# Fitting a minibinder to an arginine-rich face of an RNA phosphodiesterase

A surface crowded with arginine and lysine poses a mixed chemical problem. The charged tips of these side chains need water or polar partners, while their long stems can lie against hydrophobic groups. This site on the RNA 2',3'-cyclic phosphodiesterase from Desulfatibacillum also presents phenylalanine rings and exposed loop backbone, so a binder meets several kinds of chemistry at once.

None of these binders was made or tested, and all structures and binding effects are computed predictions.

Target sequence: MTRKLRTFIAVEIPEEVKQAVSRAQGGFKASGLPFRWVNPKGMHLTLKFLGDVLQSDIDGVVQVMKECTAGFAPMTFTAKGFGAFPNFSKARVLWTGLAGDAAGLAKLASCLEQGLEPLGFEAENKRFSAHITLGRAKGRIDPKALLQAVEKAGSFETQKFTVDRIILFKSDLRPTGAVYTALAHASFGRNG

Starting minibinder, 64 residues: MSEYISKIKNDEDLISILEKLNKKEIFELYIDIDDTDKLKSFLKVTKNKYPALLEYVEMNAYSG

The two are predicted to dock like this:
Amino acid sequence: MTRKLRTFIAVEIPEEVKQAVSRAQGGFKASGLPFRWVNPKGMHLTLKFLGDVLQSDIDGVVQVMKECTAGFAPMTFTAKGFGAFPNFSKARVLWTGLAGDAAGLAKLASCLEQGLEPLGFEAENKRFSAHITLGRAKGRIDPKALLQAVEKAGSFETQKFTVDRIILFKSDLRPTGAVYTALAHASFGRNG
Amino acid sequence: MSEYISKIKNDEDLISILEKLNKKEIFELYIDIDDTDKLKSFLKVTKNKYPALLEYVEMNAYSG
């Protein structure tokens, strides 16, 4: 069988943090800007998009995940601030960022890039930017209106949360949006 | 990319343009579209006919 699964590797966001992020997202929904808003149940922090992966290749991906995570202790973060990709002038994605052990997370992302490349997954050349997606553009986003909505939202930072594993997710597109299924996980190592 | 964008009058024109461009050029097209109807057409066409391409352009926007 040559079944392919659309997959990505991500960090799960604790429910109470998702609730705080979802409340901030609600403020942006009121702005009327033409975003397709991410369902709070699907909120995550992506480390690497894999795209279509042969089901027979999944075990190799999981092995790389385990090799990379073994060298990291649990990390602590908050979700903080707002931004847009690629920038506010041409916004395609609205997001909240990550404060805390961001350097550690970037090193983990780099390990995944390097470890997965021999398996045929092209390494990302761009700098890793830890973020949680709030919405994706459905049309042109007026930059002035977006910046005004961000200013109205004000300062934003959630409670601290701890990350101690990464997840390999399968993504299925449904009429109601993407549905994510966990295929495997890899736990971080011990605190020494 | 403005020359290609001006030629987009319907989904068929967009499909013809996408078949002529490589994925890096298609990402530039995606970012440079400044018209809501054309951007909606881009997202619809890529979602329905070129889902791997949509993933590529959205992934590059996320990378920043």
């Amino acid at each position: 069988m040559t079944r392919k699964l659309r997959t990505f590797i991500a960090v799960e966001i604790p429910e109470e943090v998702k609730q705080a992020v979802s409340r901030a997202q609600g403020g942006f929904k009121a702005s009327g800007l033409p975003f397709r808003w991410v369902n709070p149940k699907g909120m995550h922090l992506t480390l690497k998009f894999l795209g279509d992966v042969l089901q027979s290749d999944i075990d190799g991906v999981v092995q790389v995940m385990k090799e990379c995570t073994a060298g990291f202790a649990p990390m602590t973060f908050t979700a903080k601030g707002f931004g847009a990709f690629p920038n506010f002038s041409k916004a395609r994605v609205l997001w909240t960022g990550l404060a805390g052990d961001a350097a550690g997370l970037a090193k983990l992302a780099s390990c995944l890039e390097q470890g997965l490349e021999p398996l045929g997954f092209e390494a990302e050349n761009k700098r890793f930017s830890a973020h949680i997606t709030l919405g994706r553009a459905k049309g042109r986003i007026d930059p002035k209106a977006l910046l005004q909505a961000v200013e109205k939202a004000g300062s934003f930072e959630t409670q601290k949360f701890t990350v101690d594993r990464i997840i390999l997710f399968k993504s299925d597109l449904r009429p109601t949006g993407a549905v994510y299924t966990a295929l495997a996980h890899a736990s971080f190592g011990r605190n020494g | 990319m403005s020359e290609y964008i001006s030629k987009i009058k319907n989904d068929e024109d967009l499909i013809s343009i996408l078949e002529k461009l490589n994925k890096k050029e298609i990402f530039e097209l995606y970012i440079d579209i400044d018209d809501t109807d054309k951007l909606k057409s881009f997202l619809k066409v890529t979602k329905n006919k070129y889902p791997a391409l949509l993933e590529y352009v959205e992934m590059n926007a996320y990378s920043g």

In the starting model, the backbone of binder residues Y30, I31 and I33 hydrogen-bonded to target R92, and binder D32 formed a salt bridge with target K90. The binder's helix 4 laid T36, L39 and L43 along the target's K138–R140 loop. On helix 5, binder E58 paired with target R36 and binder M59 touched target F49.

Each candidate was made from the best design so far, called the template, and compared with it.

## 1. Y62Q

Predicted affinity increased with Y62Q. In the binder's C-terminal loop, tyrosine had rested against target F85. Glutamine kept that contact, reached target H131 and hydrogen-bonded to target T133. Its flexible arm and amide tip probably suited this partly aromatic, partly polar patch, and the candidate became the template.

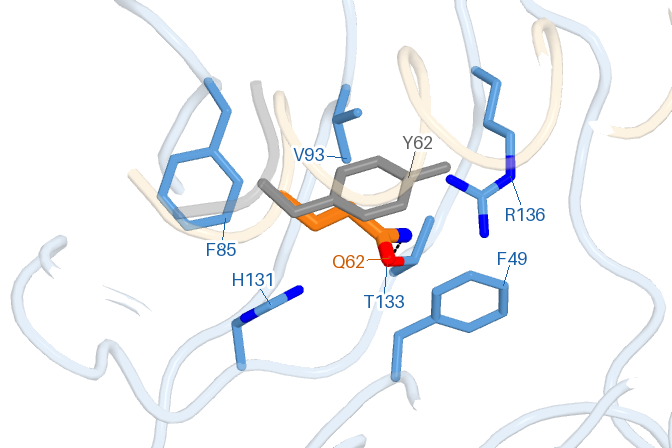
Y62Q beside target F49, F85, V93, H131, T133 and R136, with the old side chain gray, the new one orange and target residues blue. Throughout, dashed lines are the polar contacts of just the one model drawn; the discussion ignores those that don't recur across predictions.

## 2. A52V+G64A

The A52V+G64A candidate was predicted to bind worse and was dropped. Binder A52, on helix 5, had only grazed target R6, whereas valine pressed against target R6 and D52. At the binder's tip, alanine firmed up a faint contact with target F85. Contacts also appeared elsewhere, so lost packing does not explain the decline.

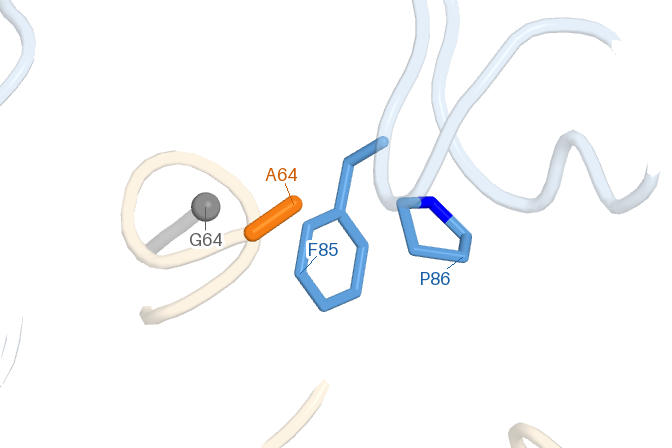
G64A with target F85 and P86.

## 3. I31E+Q62Y

Computed binding went down sharply with I31E+Q62Y, and the template was kept. Binder I31, on helix 3, had lain against target P86 and K90 while its backbone bonded to target R92. The candidate could not be placed reliably. A charge facing proline may have been costly, but this pair also undid the earlier gain at position 62.

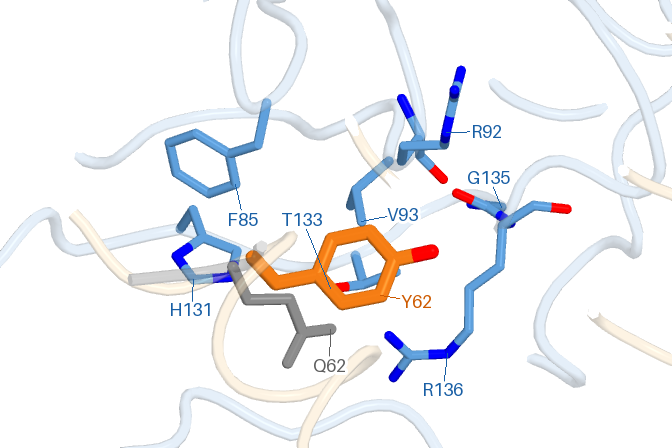
Q62Y laid onto the earlier design's pose, near target F85, V93, H131 and T133.

## 4. T36N+G64Q

Together, T36N+G64Q were predicted to be helpful, and both entered the template. On helix 4, asparagine preserved threonine's hydrogen bond to the backbone of target R140 and added packing against that residue. Binder Q64 only brushed target R127. Elsewhere, binder F27 and I31 met target F85, and binder E55 met target R6. A closer fit to the target loop is a plausible reason, although neither replacement was tried alone.

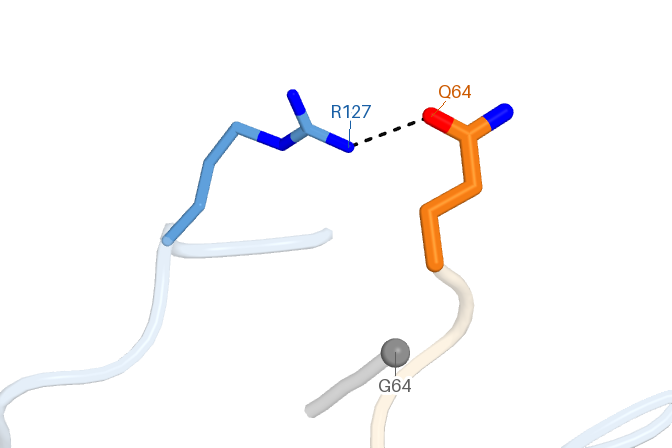
G64Q near target R127, with the old binder laid onto the new pose.

## 5. M59E+Q62Y

With M59E+Q62Y, the design was more likely to bind, by the model, and it became the template. On helix 5, methionine had touched target F8 and F49. Glutamate instead lay against target R136, as the binder shifted and its N60 took up contact with target F49.

Binder Q62 had no longer held a steady partner in the previous template, and tyrosine there reached target F85 and V93. Meanwhile binder F27, I31 and A61 left target F85. An acid near arginine may have helped, but its effect cannot be separated from the tyrosine's.

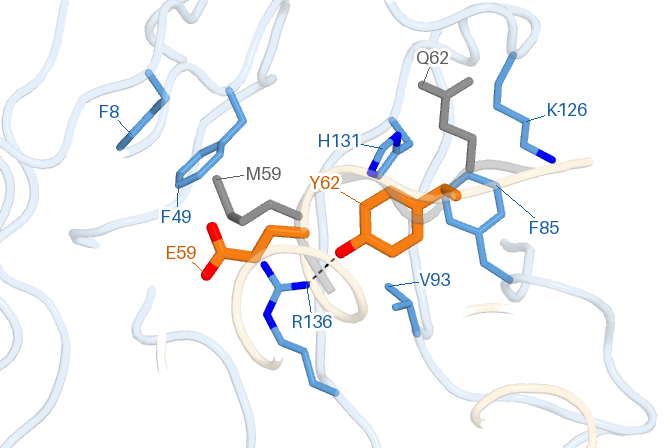
M59E and Q62Y among target F8, F49, F85, V93 and R136.

## 6. E28K+Y62Q

Predicted affinity decreased with E28K+Y62Q, so neither was retained. Glutamine at 62 regained target H131 and the hydrogen bond to target T133, but gave up target F85. Binder position 28, on helix 3, had no lasting target contact before or after. Turning an acid into a base could still have weakened long-range attraction to this positive site.

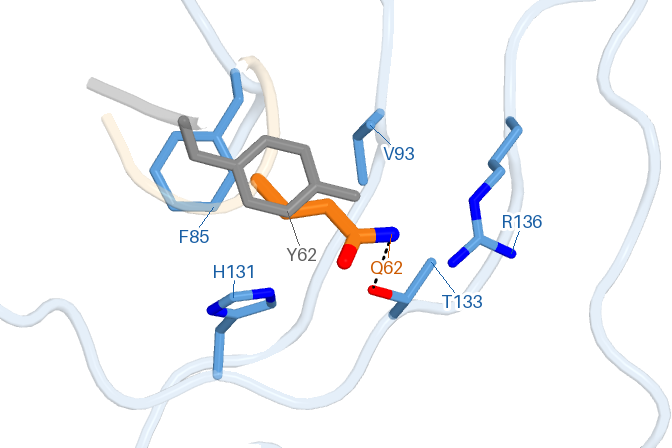
Y62Q with target F85, V93, H131, T133 and R136.

## 7. E28K+L39F

The pair E28K+L39F was predicted to be harmful and was set aside. Binder K28 again found no partner. On helix 4, phenylalanine kept leucine's contacts with target R92 and G139 and added target A137. Farther along the binder, new contacts formed with target K126, while contacts with target R136, F49 and V93 were lost. Either the charge reversal or the larger ring could have been responsible.

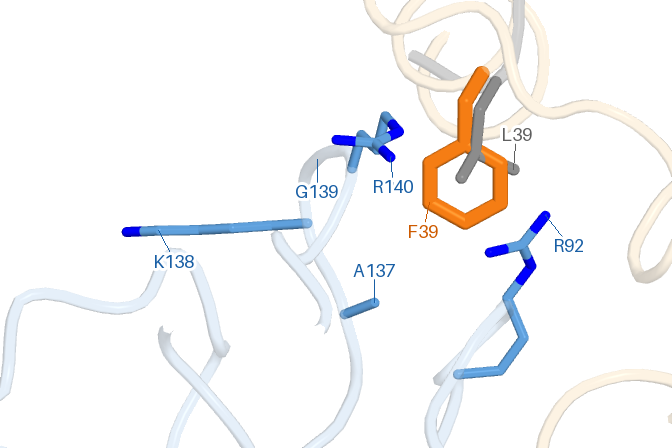
L39F beside target R92 and A137 through R140.

## 8. L39F

On its own, L39F made computed binding go down, and leucine stayed. The ring touched target A137 and K138 as well as leucine's partners, target R92 and G139, while binder Y62 slipped off target V93. The replacement was therefore unfavorable even without E28K. A rigid ring probably fits this space less comfortably than leucine, despite touching more of its surroundings.

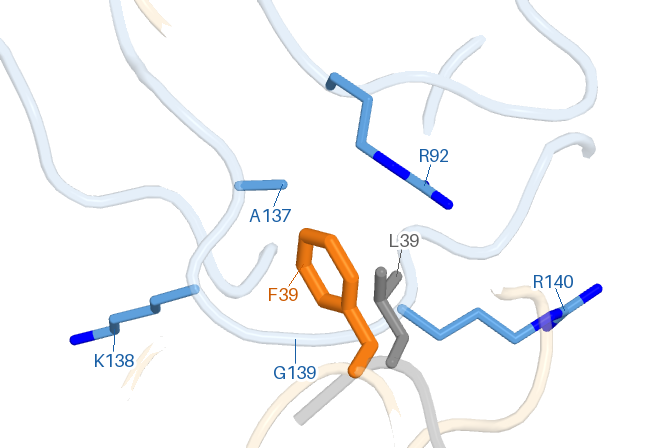
L39F with target R92, A137, K138, G139 and R140.

## 9. E58K+E59D

A large decrease in predicted affinity followed E58K+E59D, which was rejected. Binder E58 had formed a salt bridge with target R36 and a backbone hydrogen bond with target R136. Lysine lost these and put a positive charge close to target R136. The binder shifted, and its shorter D59 only skimmed target F49. Trading attraction for repulsion is the likeliest cause, though the aspartate may have contributed.

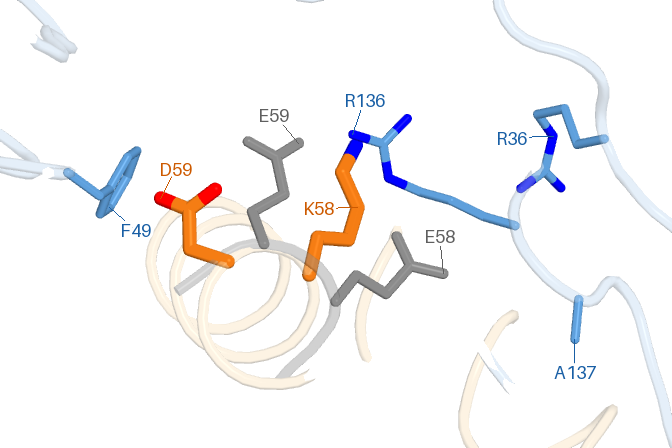
E58K and E59D near target R36, F49, R136 and A137.

## 10. L39Y+E58K

The model made L39Y+E58K far less likely to bind, leaving the template unchanged. No dependable arrangement emerged, so only the old contacts offer clues. The candidate removed the acid that paired with target R36 and placed a ring where leucine had met target R92 and G139. Both changes resembled earlier unfavorable ones.

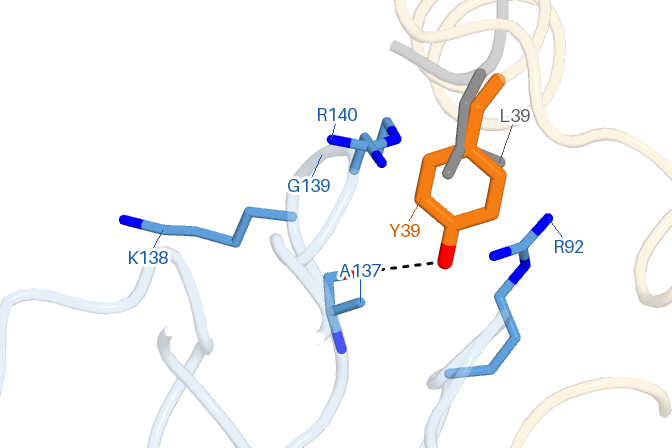
L39Y with target R92 and A137 through R140.

## 11. Y30E+L43Y

Y30E+L43Y was predicted to bind much worse and was discarded. Binder Y30, on helix 3, had lain against target R92, and binder L43 against target K138. The new complex was too uncertain to read. Glutamate might seem a natural partner for arginine, but it lacks the broad face that tyrosine offers for packing. Extra bulk at position 43 is another possible cause.

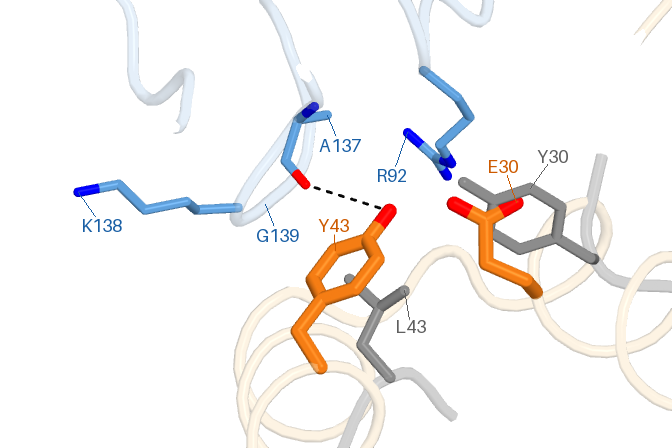
Y30E and L43Y with target R92, A137, K138 and G139.

## 12. Q64I

Computed binding went down with Q64I, so glutamine remained. The binder's terminal residue had lacked a stable partner, and isoleucine gained a backbone hydrogen bond to target K126. However, binder E59, N60 and Y62 lost their respective contacts with target R136, F49 and V93. The new bond may have come at the price of a poorer fit nearby.

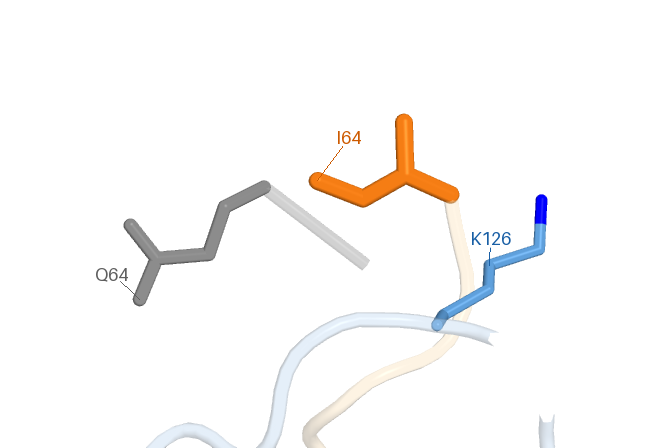
Q64I near target K126, with the old binder laid onto the new pose.

## 13. Y30E+N36D

Predicted affinity fell steeply for Y30E+N36D, and the template stood. The candidate had no trustworthy placement. It removed the tyrosine ring from target R92 and changed the asparagine that bonded to the backbone of target R140. Aspartate has nearly asparagine's shape but lacks its side-chain hydrogen-bond donor, which might matter here. Added negative charge was evidently not enough.

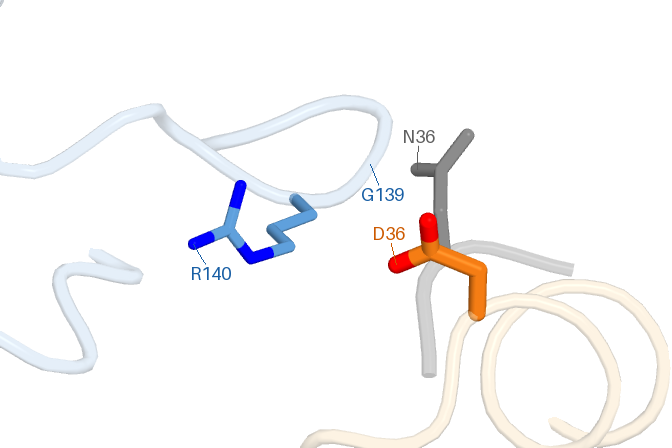
N36D beside target G139 and R140.

## 14. N48K

The single replacement N48K was predicted to be harmful and was not kept. Neither residue at this helix 4 position made steady contact with the target. Binder Y56 and E59 moved onto target F49 as binder N60 left it, which offers no clear explanation. Extra positive charge may have been unfavorable even at a distance.

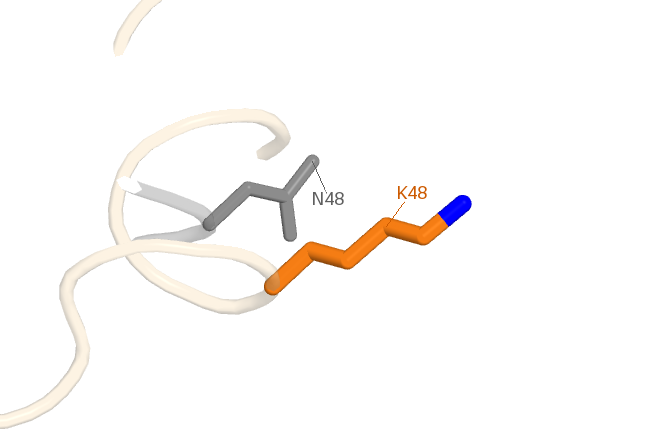
N48K, with no target residue close enough to be drawn.

## 15. F27L+Y62Q

Computed binding went up with F27L+Y62Q, and both were carried forward. Binder position 27, on helix 3, had no persistent target contact in either form. Glutamine at 62 kept target F85, exchanged target V93 for K126 and hydrogen-bonded to the backbone of target R127. That bond may have helped, or leucine may have acted through the binder's own fold.

Binder E59 moved its packing from target R136 to F49, and binder N60 lost target F49. The same changes had accompanied several declines, so they are a poor guide to outcome.

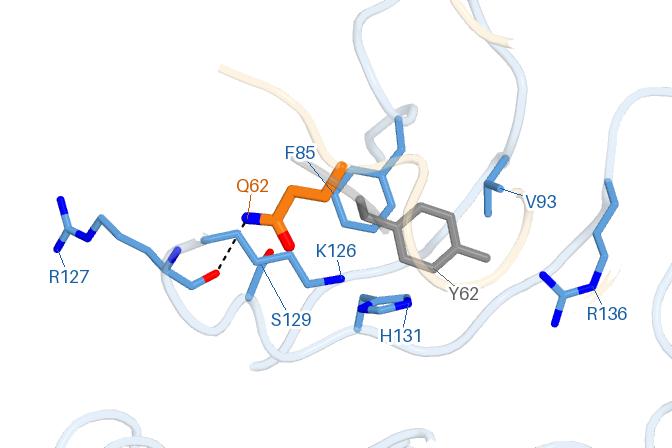
Y62Q among target F85, V93, K126, R127, S129 and H131.

## 16. Y30D+L39F

With Y30D+L39F, the design was far less likely to bind, by the model, and was dropped. Binder Y30 and L39 had both leaned on target R92, and replacing them left no credible binding geometry. L39F alone had caused a more moderate decline in an earlier template, suggesting that losing the tyrosine added to the damage.

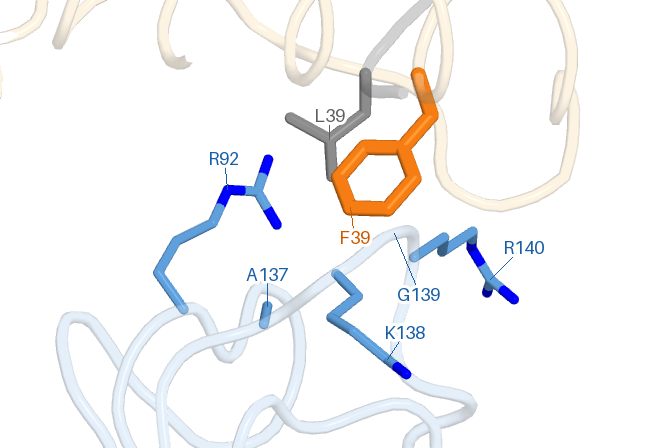
L39F laid onto the earlier design's pose, beside target R92 and A137 through R140.

## 17. L39V+E59V

The L39V+E59V candidate was predicted to bind worse, and neither valine was adopted. Binder V39 touched target G139 and R140 but no longer reached target R92, which also lost its hydrogen bond with the backbone of binder I31. Binder V59 retained target F49 but could not make the salt bridge that E59 had by now formed with target R136. Either loss could account for the result.

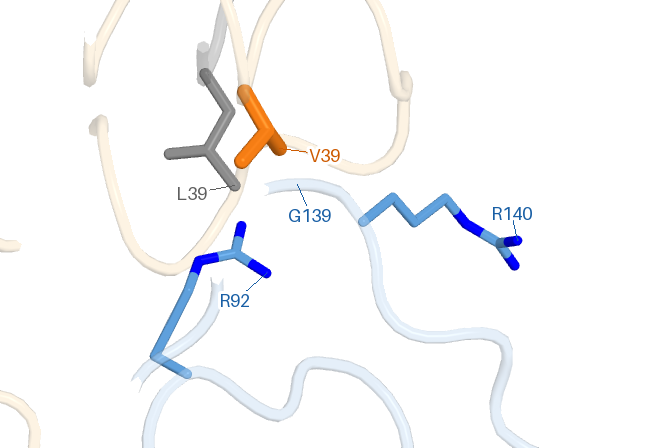
L39V with target R92, G139 and R140.

## 18. D34L+N36Y

Predicted affinity decreased greatly with D34L+N36Y, and the template was retained. Binder D34, in a loop, had been at the edge of contact with target R140, while binder N36 bonded to that residue's backbone. The model could not settle on a position for the candidate. Removing an acid near arginine and crowding a small polar site with tyrosine are both plausible causes.

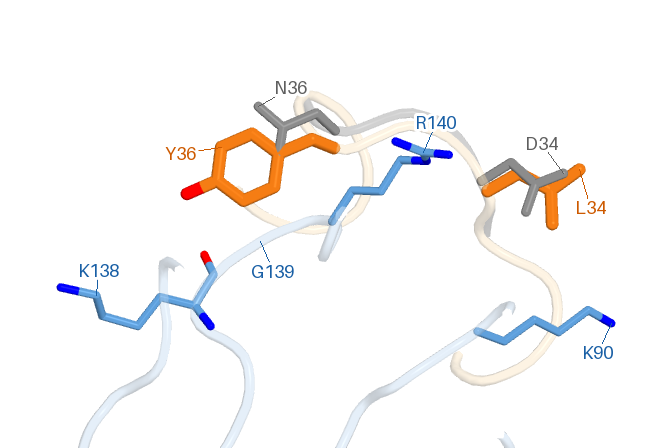
D34L and N36Y laid onto the earlier design's pose, near target K90, K138, G139 and R140.

## What this target wants from a binder

The best design overall was candidate 15, which differed from the start by F27L+T36N+M59E+Y62Q+G64Q. It was predicted to bind far better than the starting design, and its interface was modelled with confidence.

Final sequence: MSEYISKIKNDEDLISILEKLNKKEILELYIDIDDNDKLKSFLKVTKNKYPALLEYVEENAQSQ

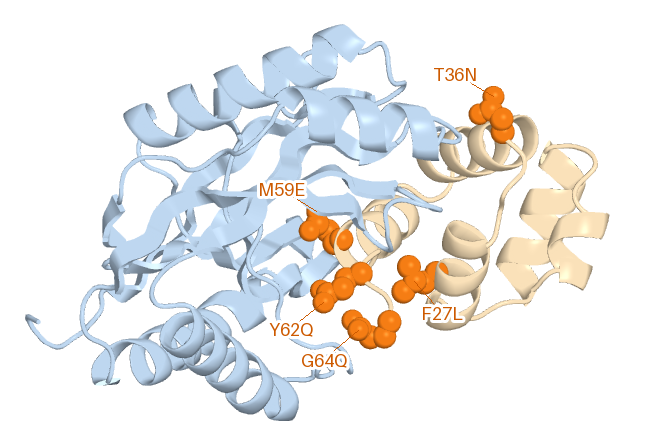
The final complex, with the target pale blue, the binder pale orange and side chains that differ from the start shown as orange spheres.

The predictions favor a binder that surrounds target R92 with backbone hydrogen bonds from positions 30, 31 and 33 and packing from Y30 and L39. Next to these, binder I31 covers target P86 and binder D32 pairs with target K90. Along the target's K138–R140 loop, the preferred binder residues are a small, neutral hydrogen-bonding side chain at 36 and leucines at 39 and 43.

On helix 5, the predictions favor glutamates, with binder E55, E58 and E59 pairing with target R6, R36 and R136, respectively. Binder K24 with target E122, and binder N60 with target K126, complete the polar contacts, though neither position was varied. Binder position 62 suits a side chain that can both pack near target F85 and hydrogen-bond. Glutamine did this, but its advantage over tyrosine depended on the accompanying replacements.

The predictions disfavor aromatic bulk at binder position 39 and added lysine at 28, 48 or 58. They also disfavor acids in place of the packing residues at 30 and 31, although most of these warnings rest on paired replacements. On this positive surface, the model favors negative charge where it can reach a basic partner while leaving the packing around target R92 intact.